Substitutions in a nanobody that binds a bacterial helix-turn-helix protein

Target, Helix-turn-helix protein from Bacteria: MESQQHKGPATRVLNTPEAASYLKLRTPTLETWRSRGGGPRFSKLGSRVVYRIEDLDAFLEAGSRTSTSDRAAA
Starting nanobody, the first reference, numbered sequentially along the chain: QVQLVESGGGLVQPGGRLRLSCAASGFTHPINIAQWYRQSPGTERELVAAIISSSGIGDYGDSVKGRFTISRDNAKTTVYLEMNSLKPEDTATYYCSAPTRYEQYWGRGTQVTVSS

A model of the two together, with the target as the first chain:
Amino acid sequence: MESQQHKGPATRVLNTPEAASYLKLRTPTLETWRSRGGGPRFSKLGSRVVYRIEDLDAFLEAGSRTSTSDRAAA
Amino acid sequence: QVQLVESGGGLVQPGGRLRLSCAASGFTHPINIAQWYRQSPGTERELVAAIISSSGIGDYGDSVKGRFTISRDNAKTTVYLEMNSLKPEDTATYYCSAPTRYEQYWGRGTQVTVSS
């Protein structure tokens, strides 16, 4: 029996407060960014908003690491 | 490795203004969220403001909303906190922070003192 067979969707998805904690944000901040369209990708499960950890990680990595413009790395 | 260096702190009179800067350098990981925290003696560190680097969209704690503005330069290497209408209760050490997928980076802090 696999430990993940509990069918615990929370082990792979986070609710809004959990996602905010993961990103080191206040919950209202994440809600504001979701409403304005600038936050991480999310899904709806019924009326509930859920976030996949991989989408939160992708959001964190959307910054300038892959950009060549801010480093003098030719 | 990321280095975060704050500047712009100091002593200011009530009603005054200051602009804090946080310069990020040495990227080994992408950074898309930049934050300002503050902490007064005897209190918990509190989130003051946060900005999404890629979009420039920010948000603020209730106690500073309308008085502080977070922004980032076009090169996305410096994050600012414009502080207006400063009050004695804004006296704190202000920290720049950047959470990443791997770890949360912190600056050493800069002192802001609002007093006559």
């Amino acid at each position: 029996m696999e430990s993940q067979q509990h069918k615990g969707p929370a082990t792979r998805v986070l609710n809004t407060p959990e996602a905010a904690s993961y990103l080191k944000l206040r919950t209202p901040t994440l809600e504001t960014w979701r409403s304005r369209g600038g936050g991480p990708r999310f899904s709806k499960l019924g009326s509930r908003v859920v976030y996949r950890i991989e989408d939160l990680d992708a959001f964190l990595e959307a910054g300038s690491r892959t950009s060549t413009s801010d480093r003098a790395a030719a | 490795q990321v280095q975060l260096v704050e500047s712009g702190g100091g002593l200011v009179q009530p009603g005054g203004r200051l602009r804090l800067s946080c310069a990020a350098s040495g990227f080994t990981h992408p950074i898309n969220i930049a934050q300002w925290y503050r902490q007064s003696p005897g209190t918990e560190r509190e989130l003051v403001a946060a900005i999404i680097s890629s979009s420039g969209i920010g948000d603020y704690g209730d106690s500073v909303k309308g008085r502080f503005t977070i922004s980032r330069d076009n090169a996305k290497t410096t994050v600012y906190l414009e502080m207006n209408s400063l009050k004695p209760e804004d006296t704190a050490t202000y920290y720049c922070s950047a959470p990443t997928r791997y770890e949360q980076y912190w600056g050493r802090g800069t002192q802001v003192t609002v007093s006559s």

Every structure and every outcome described here comes from computer modelling, not from a laboratory measurement.

The first design carries the substitution Asn32 to Leu. Asn32 sits in the nanobody's first CDR loop. In the reference its side chain hydrogen-bonds to the backbone of the target's Phe59, and it also lies against the target's Leu60, Ala62 and Gly63. Given Asn32 to Leu, the variant is expected to fall far short of the reference in binding the target. The model does not settle on a dependable placement for this variant, so there are no new contacts to read. A likely reason is polarity: leucine is similar in size to asparagine but cannot form a side-chain hydrogen bond. The reference stays as it was.

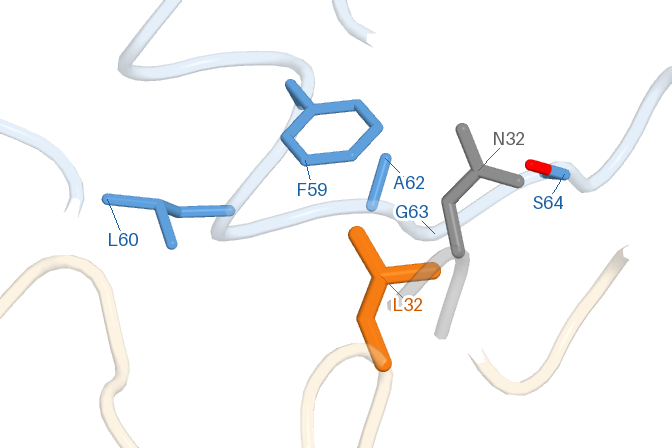
Asn32 to Leu in close-up, with the old side chain in gray, the new one in orange and the target's Phe59, Leu60, Ala62, Gly63 and Ser64 in blue. The close-ups each come from a single predicted structure, whose polar contacts are dashed; some don't hold up in repeat predictions, and the text doesn't count them.

The next design has Asp59 to Lys, in the second CDR. Asp59 forms a salt bridge with the target's Arg26, hydrogen-bonds to its Thr29, and rests against Thr29 and Thr32. Once Asp59 to Lys is introduced, the nanobody becomes, by prediction, a much weaker binder. Again no trustworthy arrangement emerges from the model. The substitution replaces a negative charge with a positive one, and lysine near Arg26 would probably repel it where aspartate attracted it. The reference is unchanged.

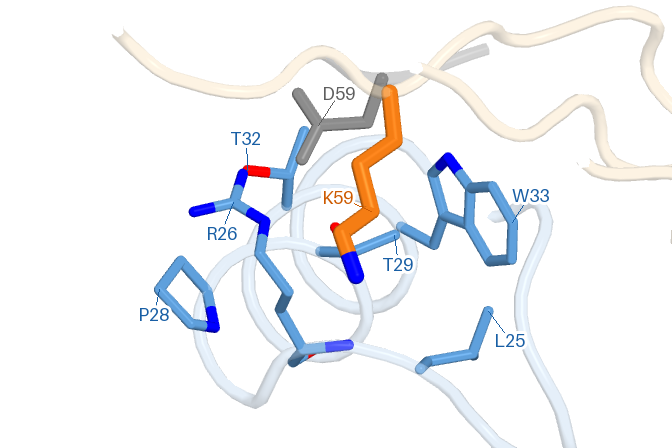
Asp59 to Lys, with the variant laid onto the earlier design's pose, beside the target's Leu25, Arg26, Pro28, Thr29, Thr32 and Trp33.

Gly58 to Gln is also in the second CDR. Gly58, which has no side chain, makes only light contact with the target's Trp33 and Arg36. The Gly58 to Gln variant looks, in the model, like a worse binder than the reference. Gln58 itself touches the same two residues just as lightly, so its own contacts do not explain the result. The differences lie elsewhere: the nanobody's Gln35 loses its hydrogen bond to the backbone of Lys24, Asn32 leaves Gly63 and Ile33 leaves Leu60, while Ile33 gains Trp33 and the nanobody's Leu47 gains Thr29. The longer side chain may disturb the fit at a distance, though this is only an inference. The reference is kept.

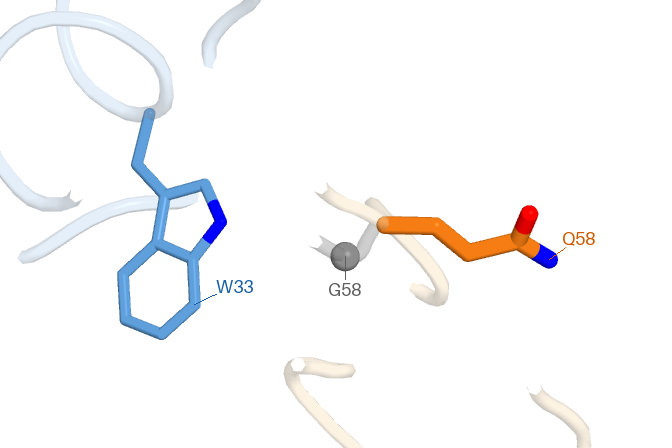
Gly58 to Gln in close-up, with the target's Trp33.

The design with Ile33 to Trp returns to the first CDR. Ile33 is a greasy side chain set among four of the target's hydrophobic residues: Leu23, Leu25, Phe59 and Leu60. Under Ile33 to Trp, predicted affinity for the target goes down sharply. The model gives no reliable position for the new side chain. Tryptophan is hydrophobic too, so greasiness alone is not enough here; its much larger bulk is the probable obstacle. The reference does not change.

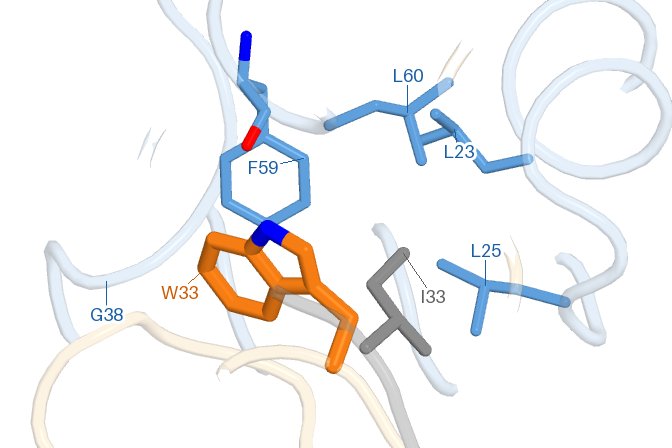
Ile33 to Trp, with the variant laid onto the earlier design's pose, beside the target's Leu23, Leu25, Gly38, Phe59 and Leu60.

Asn32 to Ala revisits the residue whose side chain hydrogen-bonds to the backbone of Phe59 and lies against Leu60, Ala62 and Gly63. Summed up in a word, the prediction for Asn32 to Ala is "worse". Ala32 still rests on the target's Phe59 and Leu60, but the hydrogen bond is gone, as are the contacts with Ala62 and Gly63. Nearby, the nanobody's Pro30 leaves Glu61, and Ile33 exchanges Leu60 for Trp33. Like leucine, alanine cannot replace asparagine's polar side chain, which probably accounts for part of the loss. The reference remains in place.

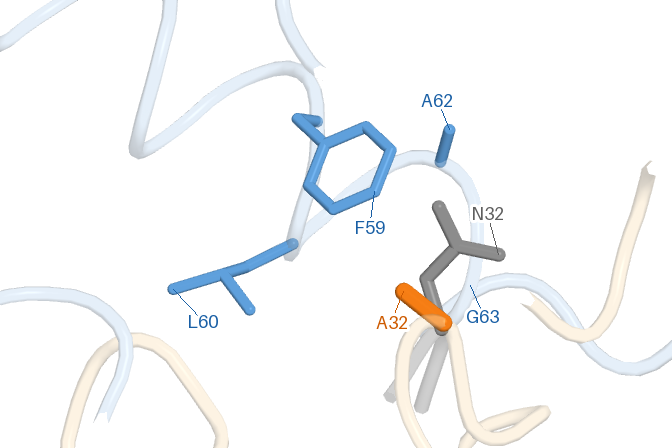
Asn32 to Ala in close-up, with the target's Phe59, Leu60, Ala62 and Gly63.

Ile33 to Leu tests a gentler change at the position among Leu23, Leu25, Phe59 and Leu60. Leucine has the same atoms as isoleucine, branched differently. Given Ile33 to Leu, the variant is expected to about equal the reference in binding the target. Leu33 keeps its contacts with the target's Leu25 and Leu60, gives up Leu23 and Phe59, and gains Trp33. One hydrophobic set seems to replace another at little cost, which fits a side chain of unchanged size and polarity. With no predicted gain, the reference keeps Ile33.

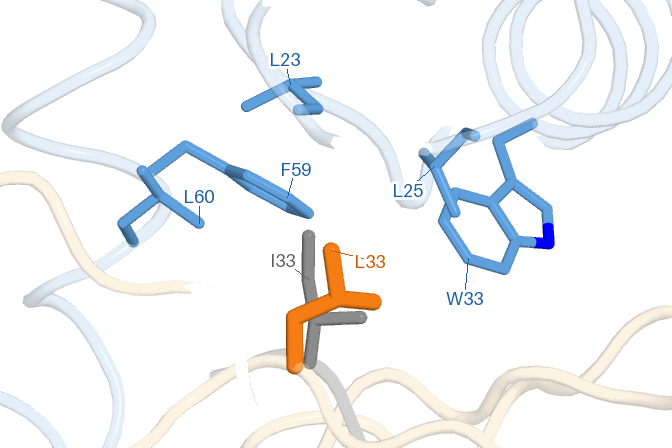
Ile33 to Leu in close-up, with the target's Leu23, Leu25, Trp33, Phe59 and Leu60.

Asp59 to Met puts an uncharged, flexible side chain where Asp59 makes its salt bridge with Arg26 and its hydrogen bond to Thr29. Once Asp59 to Met is introduced, the nanobody becomes, by prediction, a much weaker binder. The model offers no placement firm enough to interpret. Methionine brings no positive charge to repel Arg26, as lysine would, but it has no negative charge to attract it either. Losing that attraction is probably harmful in itself. The reference still carries Asp59.

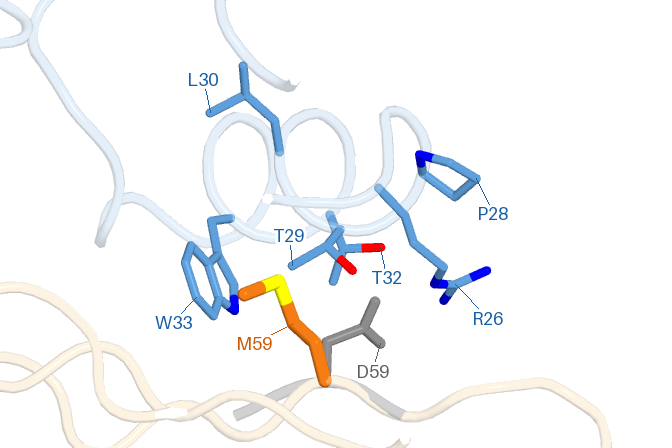
Asp59 to Met, with the variant laid onto the earlier design's pose, beside the target's Arg26, Pro28, Thr29, Leu30, Thr32 and Trp33.

His29 to Asp lies in the first CDR, at a residue that makes no lasting contact with the target in the reference. The His29 to Asp variant looks, in the model, like neither a better nor a worse binder than the reference. Asp29 makes no lasting contact either. The whole pose shifts somewhat, and a backbone-to-backbone hydrogen bond appears between the nanobody's Ile31 and the target's Ser64, without a predicted benefit. A side chain that does not engage the target can plausibly change its charge at little cost. The reference is not replaced.

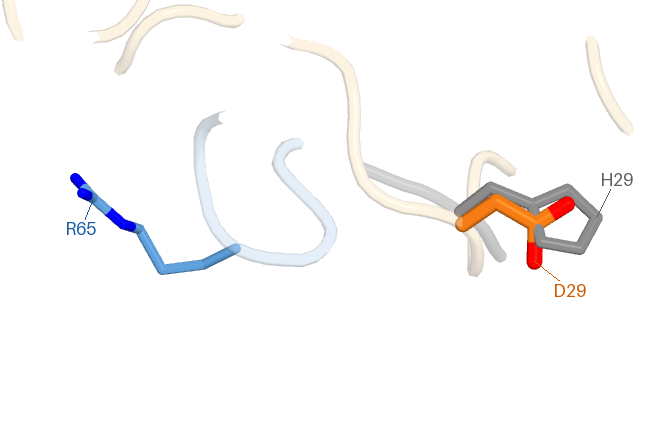
His29 to Asp in close-up, with the target's Arg65.

Ile57 to Leu is a subtle change in the second CDR. Ile57 only grazes the target's Trp33, Arg36 and Gly38. Under Ile57 to Leu, predicted affinity for the target goes up. Leu57 now lies firmly against Trp33 and Arg36. The two side chains are equal in size and greasiness, so the likely difference is shape: leucine's branching appears to suit the broad face of the tryptophan better. This design becomes the new reference, and Leu57 is carried forward.

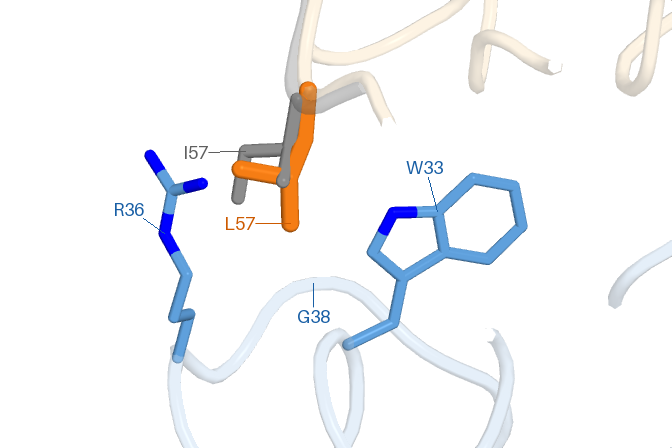
Ile57 to Leu in close-up, with the target's Trp33, Arg36 and Gly38.

Pro30 to Arg is made on the Leu57 background. Pro30, in the first CDR, rests against the target's Glu61. Summed up in a word, the prediction for Pro30 to Arg is "neutral". Arg30 lies against Ser64 instead, and the nanobody's Asp59 loses its contact with Thr32. An arginine near a glutamate might be expected to form a salt bridge, but none appears in the model, so the substitution probably just trades one modest contact for another. The reference keeps Pro30.

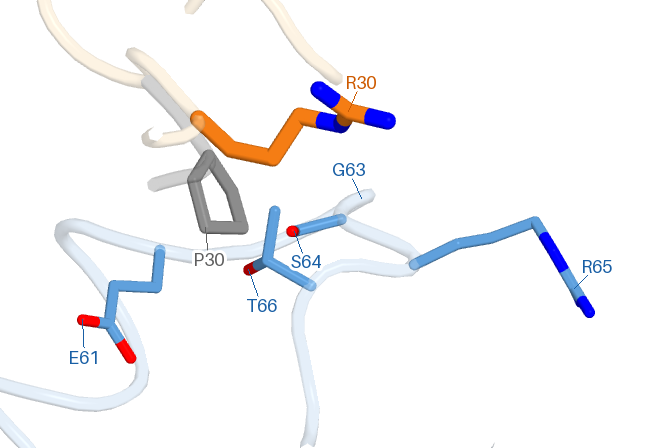
Pro30 to Arg in close-up, with the target's Glu61, Gly63, Ser64, Arg65 and Thr66.

Tyr102 to Arg is in the third CDR, where Tyr102 makes only a faint contact with the target's Glu61. Given Tyr102 to Arg, the variant is expected to about equal the reference in binding the target. Arg102 has no lasting contact with the target, while its neighbor Arg101 gains one with Leu60. Here too, the opposite charge of Glu61 is not enough to hold a new arginine. Since the tyrosine was contributing little, its loss is plausibly cheap. Tyr102 stays in the reference.

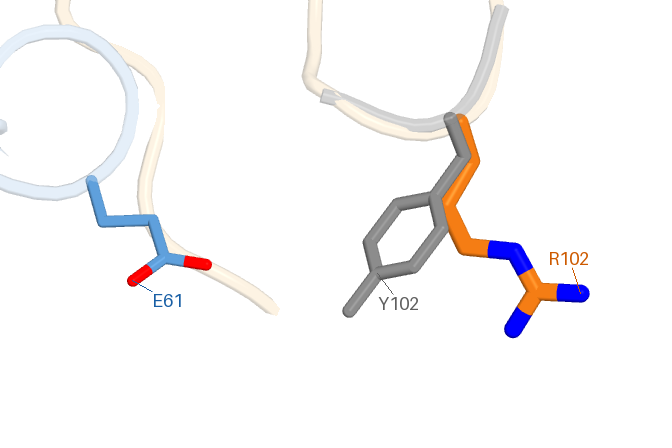
Tyr102 to Arg in close-up, with the target's Glu61.

Pro99 to Gln also alters the third CDR. Pro99 lies against the target's Lys24. Once Pro99 to Gln is introduced, the nanobody becomes, by prediction, a much weaker binder. The modelled position of Gln99 is too uncertain to show what replaces the old contact. Proline is rigid and nonpolar, glutamine flexible and polar; either difference could matter, and this one substitution cannot separate them. The reference retains Pro99.

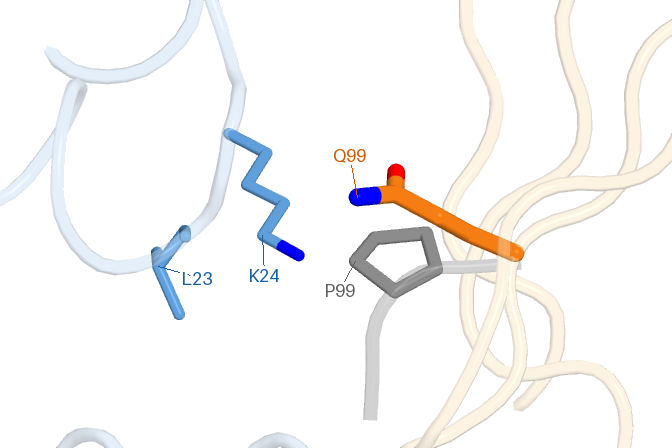
Pro99 to Gln in close-up, with the target's Leu23 and Lys24.

Gln104 to Arg sits further along the third CDR, where Gln104 also rests on the target's Lys24. The Gln104 to Arg variant looks, in the model, like a worse binder than the reference. Arg104 does make a hydrogen bond, from its side chain to the backbone of Lys24. That apparent gain does not rescue the design, perhaps because arginine and lysine are both positively charged and repel each other. The reference keeps Gln104.

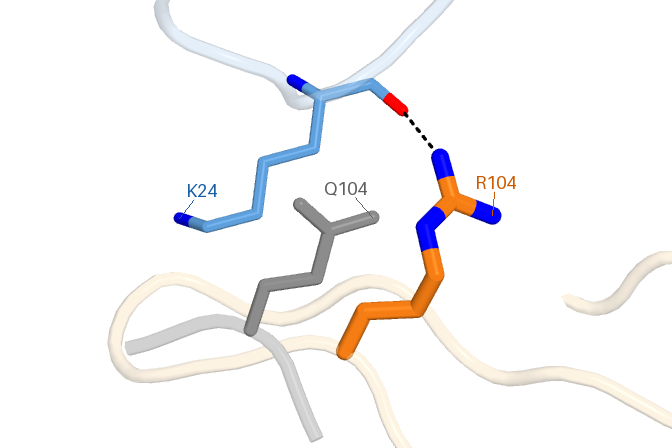
Gln104 to Arg in close-up, with the target's Lys24.

Asp59 to Glu keeps the negative charge and lengthens the side chain by one carbon. In the present reference, Asp59 hydrogen-bonds to the target's Thr29 and lies against Thr29, Thr32 and Trp33. Under Asp59 to Glu, predicted affinity for the target goes down sharply. Glu59 still lies against the same three residues, but the hydrogen bond to Thr29 is missing. Negative charge alone therefore seems insufficient, and the shorter reach of aspartate appears to matter as well. The reference holds on to Asp59.

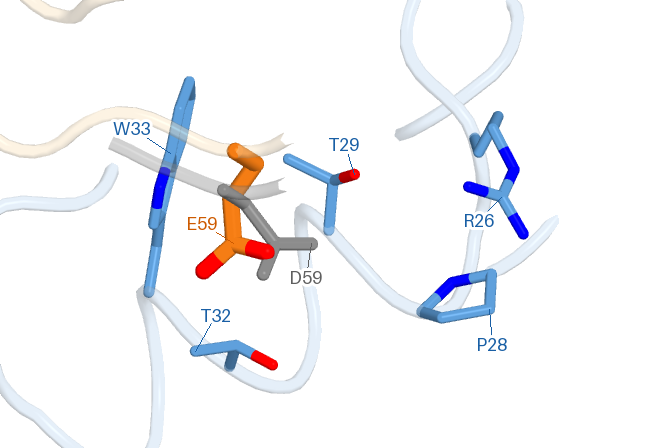
Asp59 to Glu in close-up, with the target's Arg26, Pro28, Thr29, Thr32 and Trp33.

Ile52 to Ala trims a side chain in the second CDR. Ile52 lies against the target's Trp33, Gly38 and Phe59. Summed up in two words, the prediction for Ile52 to Ala is "much better". Ala52 keeps only Trp33. Around it, the nanobody's Ser55 gains Gly38 and Pro99 gains Leu60, while Ile33 loses Leu60 and Asp59 loses Thr32 and Trp33. Since contacts are both won and lost, their number does not explain so large an effect. A smaller side chain may let the surrounding loops settle closer to the target. This design becomes the new reference, carrying Leu57 and Ala52 forward.

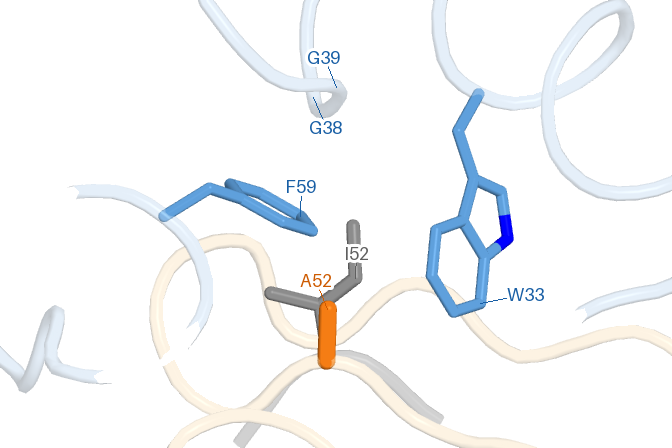
Ile52 to Ala in close-up, with the target's Trp33, Gly38, Gly39 and Phe59.

Ser55 to Arg changes the small residue that, in this new reference, rests on the target's Gly38. Given Ser55 to Arg, the variant is expected to fall far short of the reference in binding the target. Arg55 only skims Gly37 and Gly38, and a new contact between the nanobody's Leu47 and the target's Leu25 does not make up the difference. A long, charged side chain probably fits poorly where a small one sat close against glycine. The reference keeps Ser55.

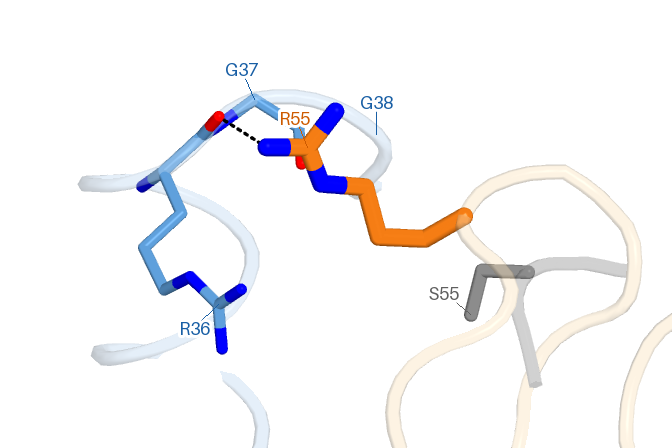
Ser55 to Arg in close-up, with the target's Arg36, Gly37 and Gly38.

Gln35 to Trp affects the first CDR. The side chain of Gln35 hydrogen-bonds to the backbone of the target's Lys24. Once Gln35 to Trp is introduced, the nanobody becomes, by prediction, a much weaker binder. Trp35 lies against Lys24 but without the hydrogen bond, and both Pro99 and Gln104 lose their own contacts with that lysine. The bulky ring system probably crowds out its neighbors as well as giving up the polar link. The reference is unaltered.

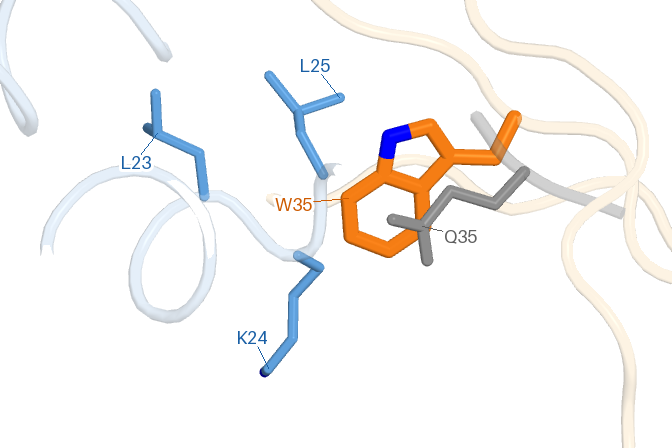
Gln35 to Trp in close-up, with the target's Leu23, Lys24 and Leu25.

Gln104 to Arg appears again, this time with Leu57 and Ala52 both in place. Gln104 still rests on Lys24. The Gln104 to Arg variant looks, in the model, like a worse binder than the reference. Arg104 also lies against Lys24, now without a hydrogen bond, and Pro99 loses its contact with Leu60. The direction of the prediction is the same on both backgrounds, which fits the idea that two positive charges sit uneasily together. Gln104 remains.

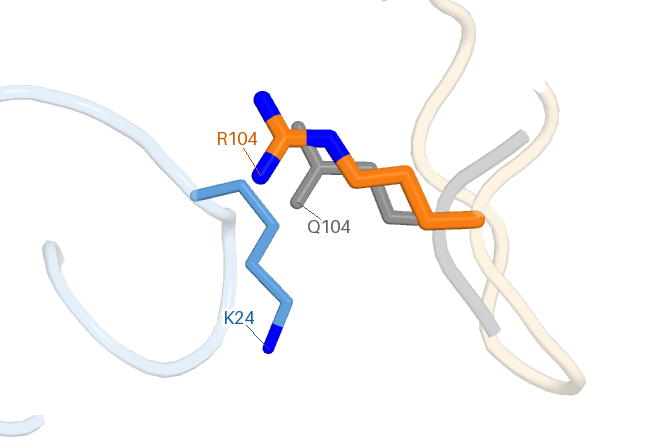
Gln104 to Arg on the Leu57 and Ala52 background, with the target's Lys24.

Ala52 to Pro replaces the alanine that rests on the target's Trp33 with another small, nonpolar residue, but a rigid one. Under Ala52 to Pro, predicted affinity for the target goes down sharply. Pro52 still lies against Trp33. Asn32 gains contact with Phe59, Leu47 gains Leu25, and the side chain of Ser54 hydrogen-bonds to the backbone of Gly38, yet Leu57 loses Trp33. The gains do not offset whatever is lost; proline's stiffness may force the loop out of its preferred shape. The reference keeps Ala52.

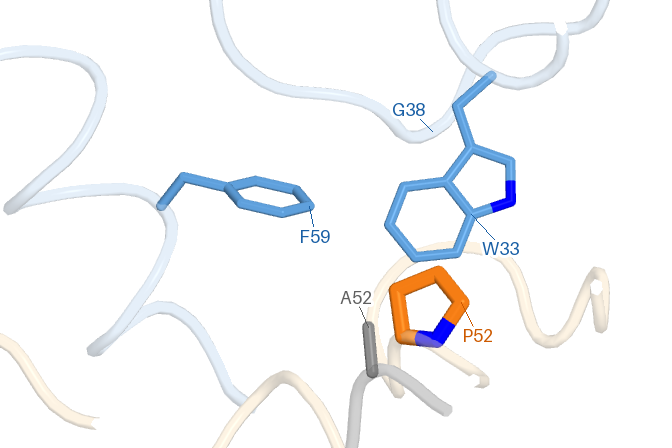
Ala52 to Pro in close-up, with the target's Trp33, Gly38 and Phe59.

The best design overall is therefore the starting nanobody with two substitutions, Ile57 to Leu and Ile52 to Ala, and it is predicted to bind far better than the start. Its sequence is: QVQLVESGGGLVQPGGRLRLSCAASGFTHPINIAQWYRQSPGTERELVAAIASSSGLGDYGDSVKGRFTISRDNAKTTVYLEMNSLKPEDTATYYCSAPTRYEQYWGRGTQVTVSS

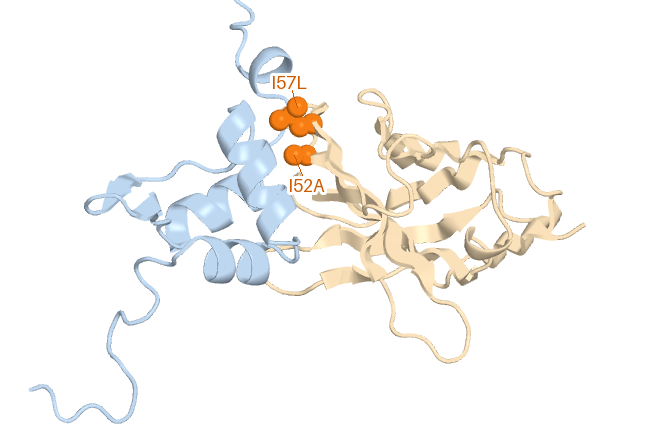
The whole complex, with the target in pale blue, the nanobody in pale orange and the side chains that differ from the start as orange spheres.

What the predictions favor for this target is a close, well-shaped fit around Trp33, held in place by a few exact polar contacts. Against Trp33, they favor leucine at position 57 and a small, flexible alanine at 52, where isoleucine is too much and proline is too stiff. Serine at 55 suits the neighboring glycines, and arginine there is to be avoided. Glycine at 58 is preferred to glutamine, for reasons the contacts leave unclear.

The polar positions tolerate little. Position 59 needs aspartate: lysine, methionine and even glutamate are all predicted to be much worse, so both charge and length seem to count beside Arg26 and Thr29. Position 32 needs a side chain that can hydrogen-bond to the backbone of Phe59, which neither leucine nor alanine can do. Glutamine at 35 does the same job at Lys24, where tryptophan fails.

Position 33 needs a medium-sized hydrophobic side chain; isoleucine and leucine serve about equally, but tryptophan does not. Around Lys24, proline at 99 and uncharged glutamine at 104 are favored, and added positive charge at 104 is best avoided. Arg101 forms a salt bridge with Asp57 in the best design, a sensible contact to preserve, although no substitution tests it. Positions 29, 30 and 102 each accept the single change tried, so they look like places with freedom to vary, not places that carry the interface.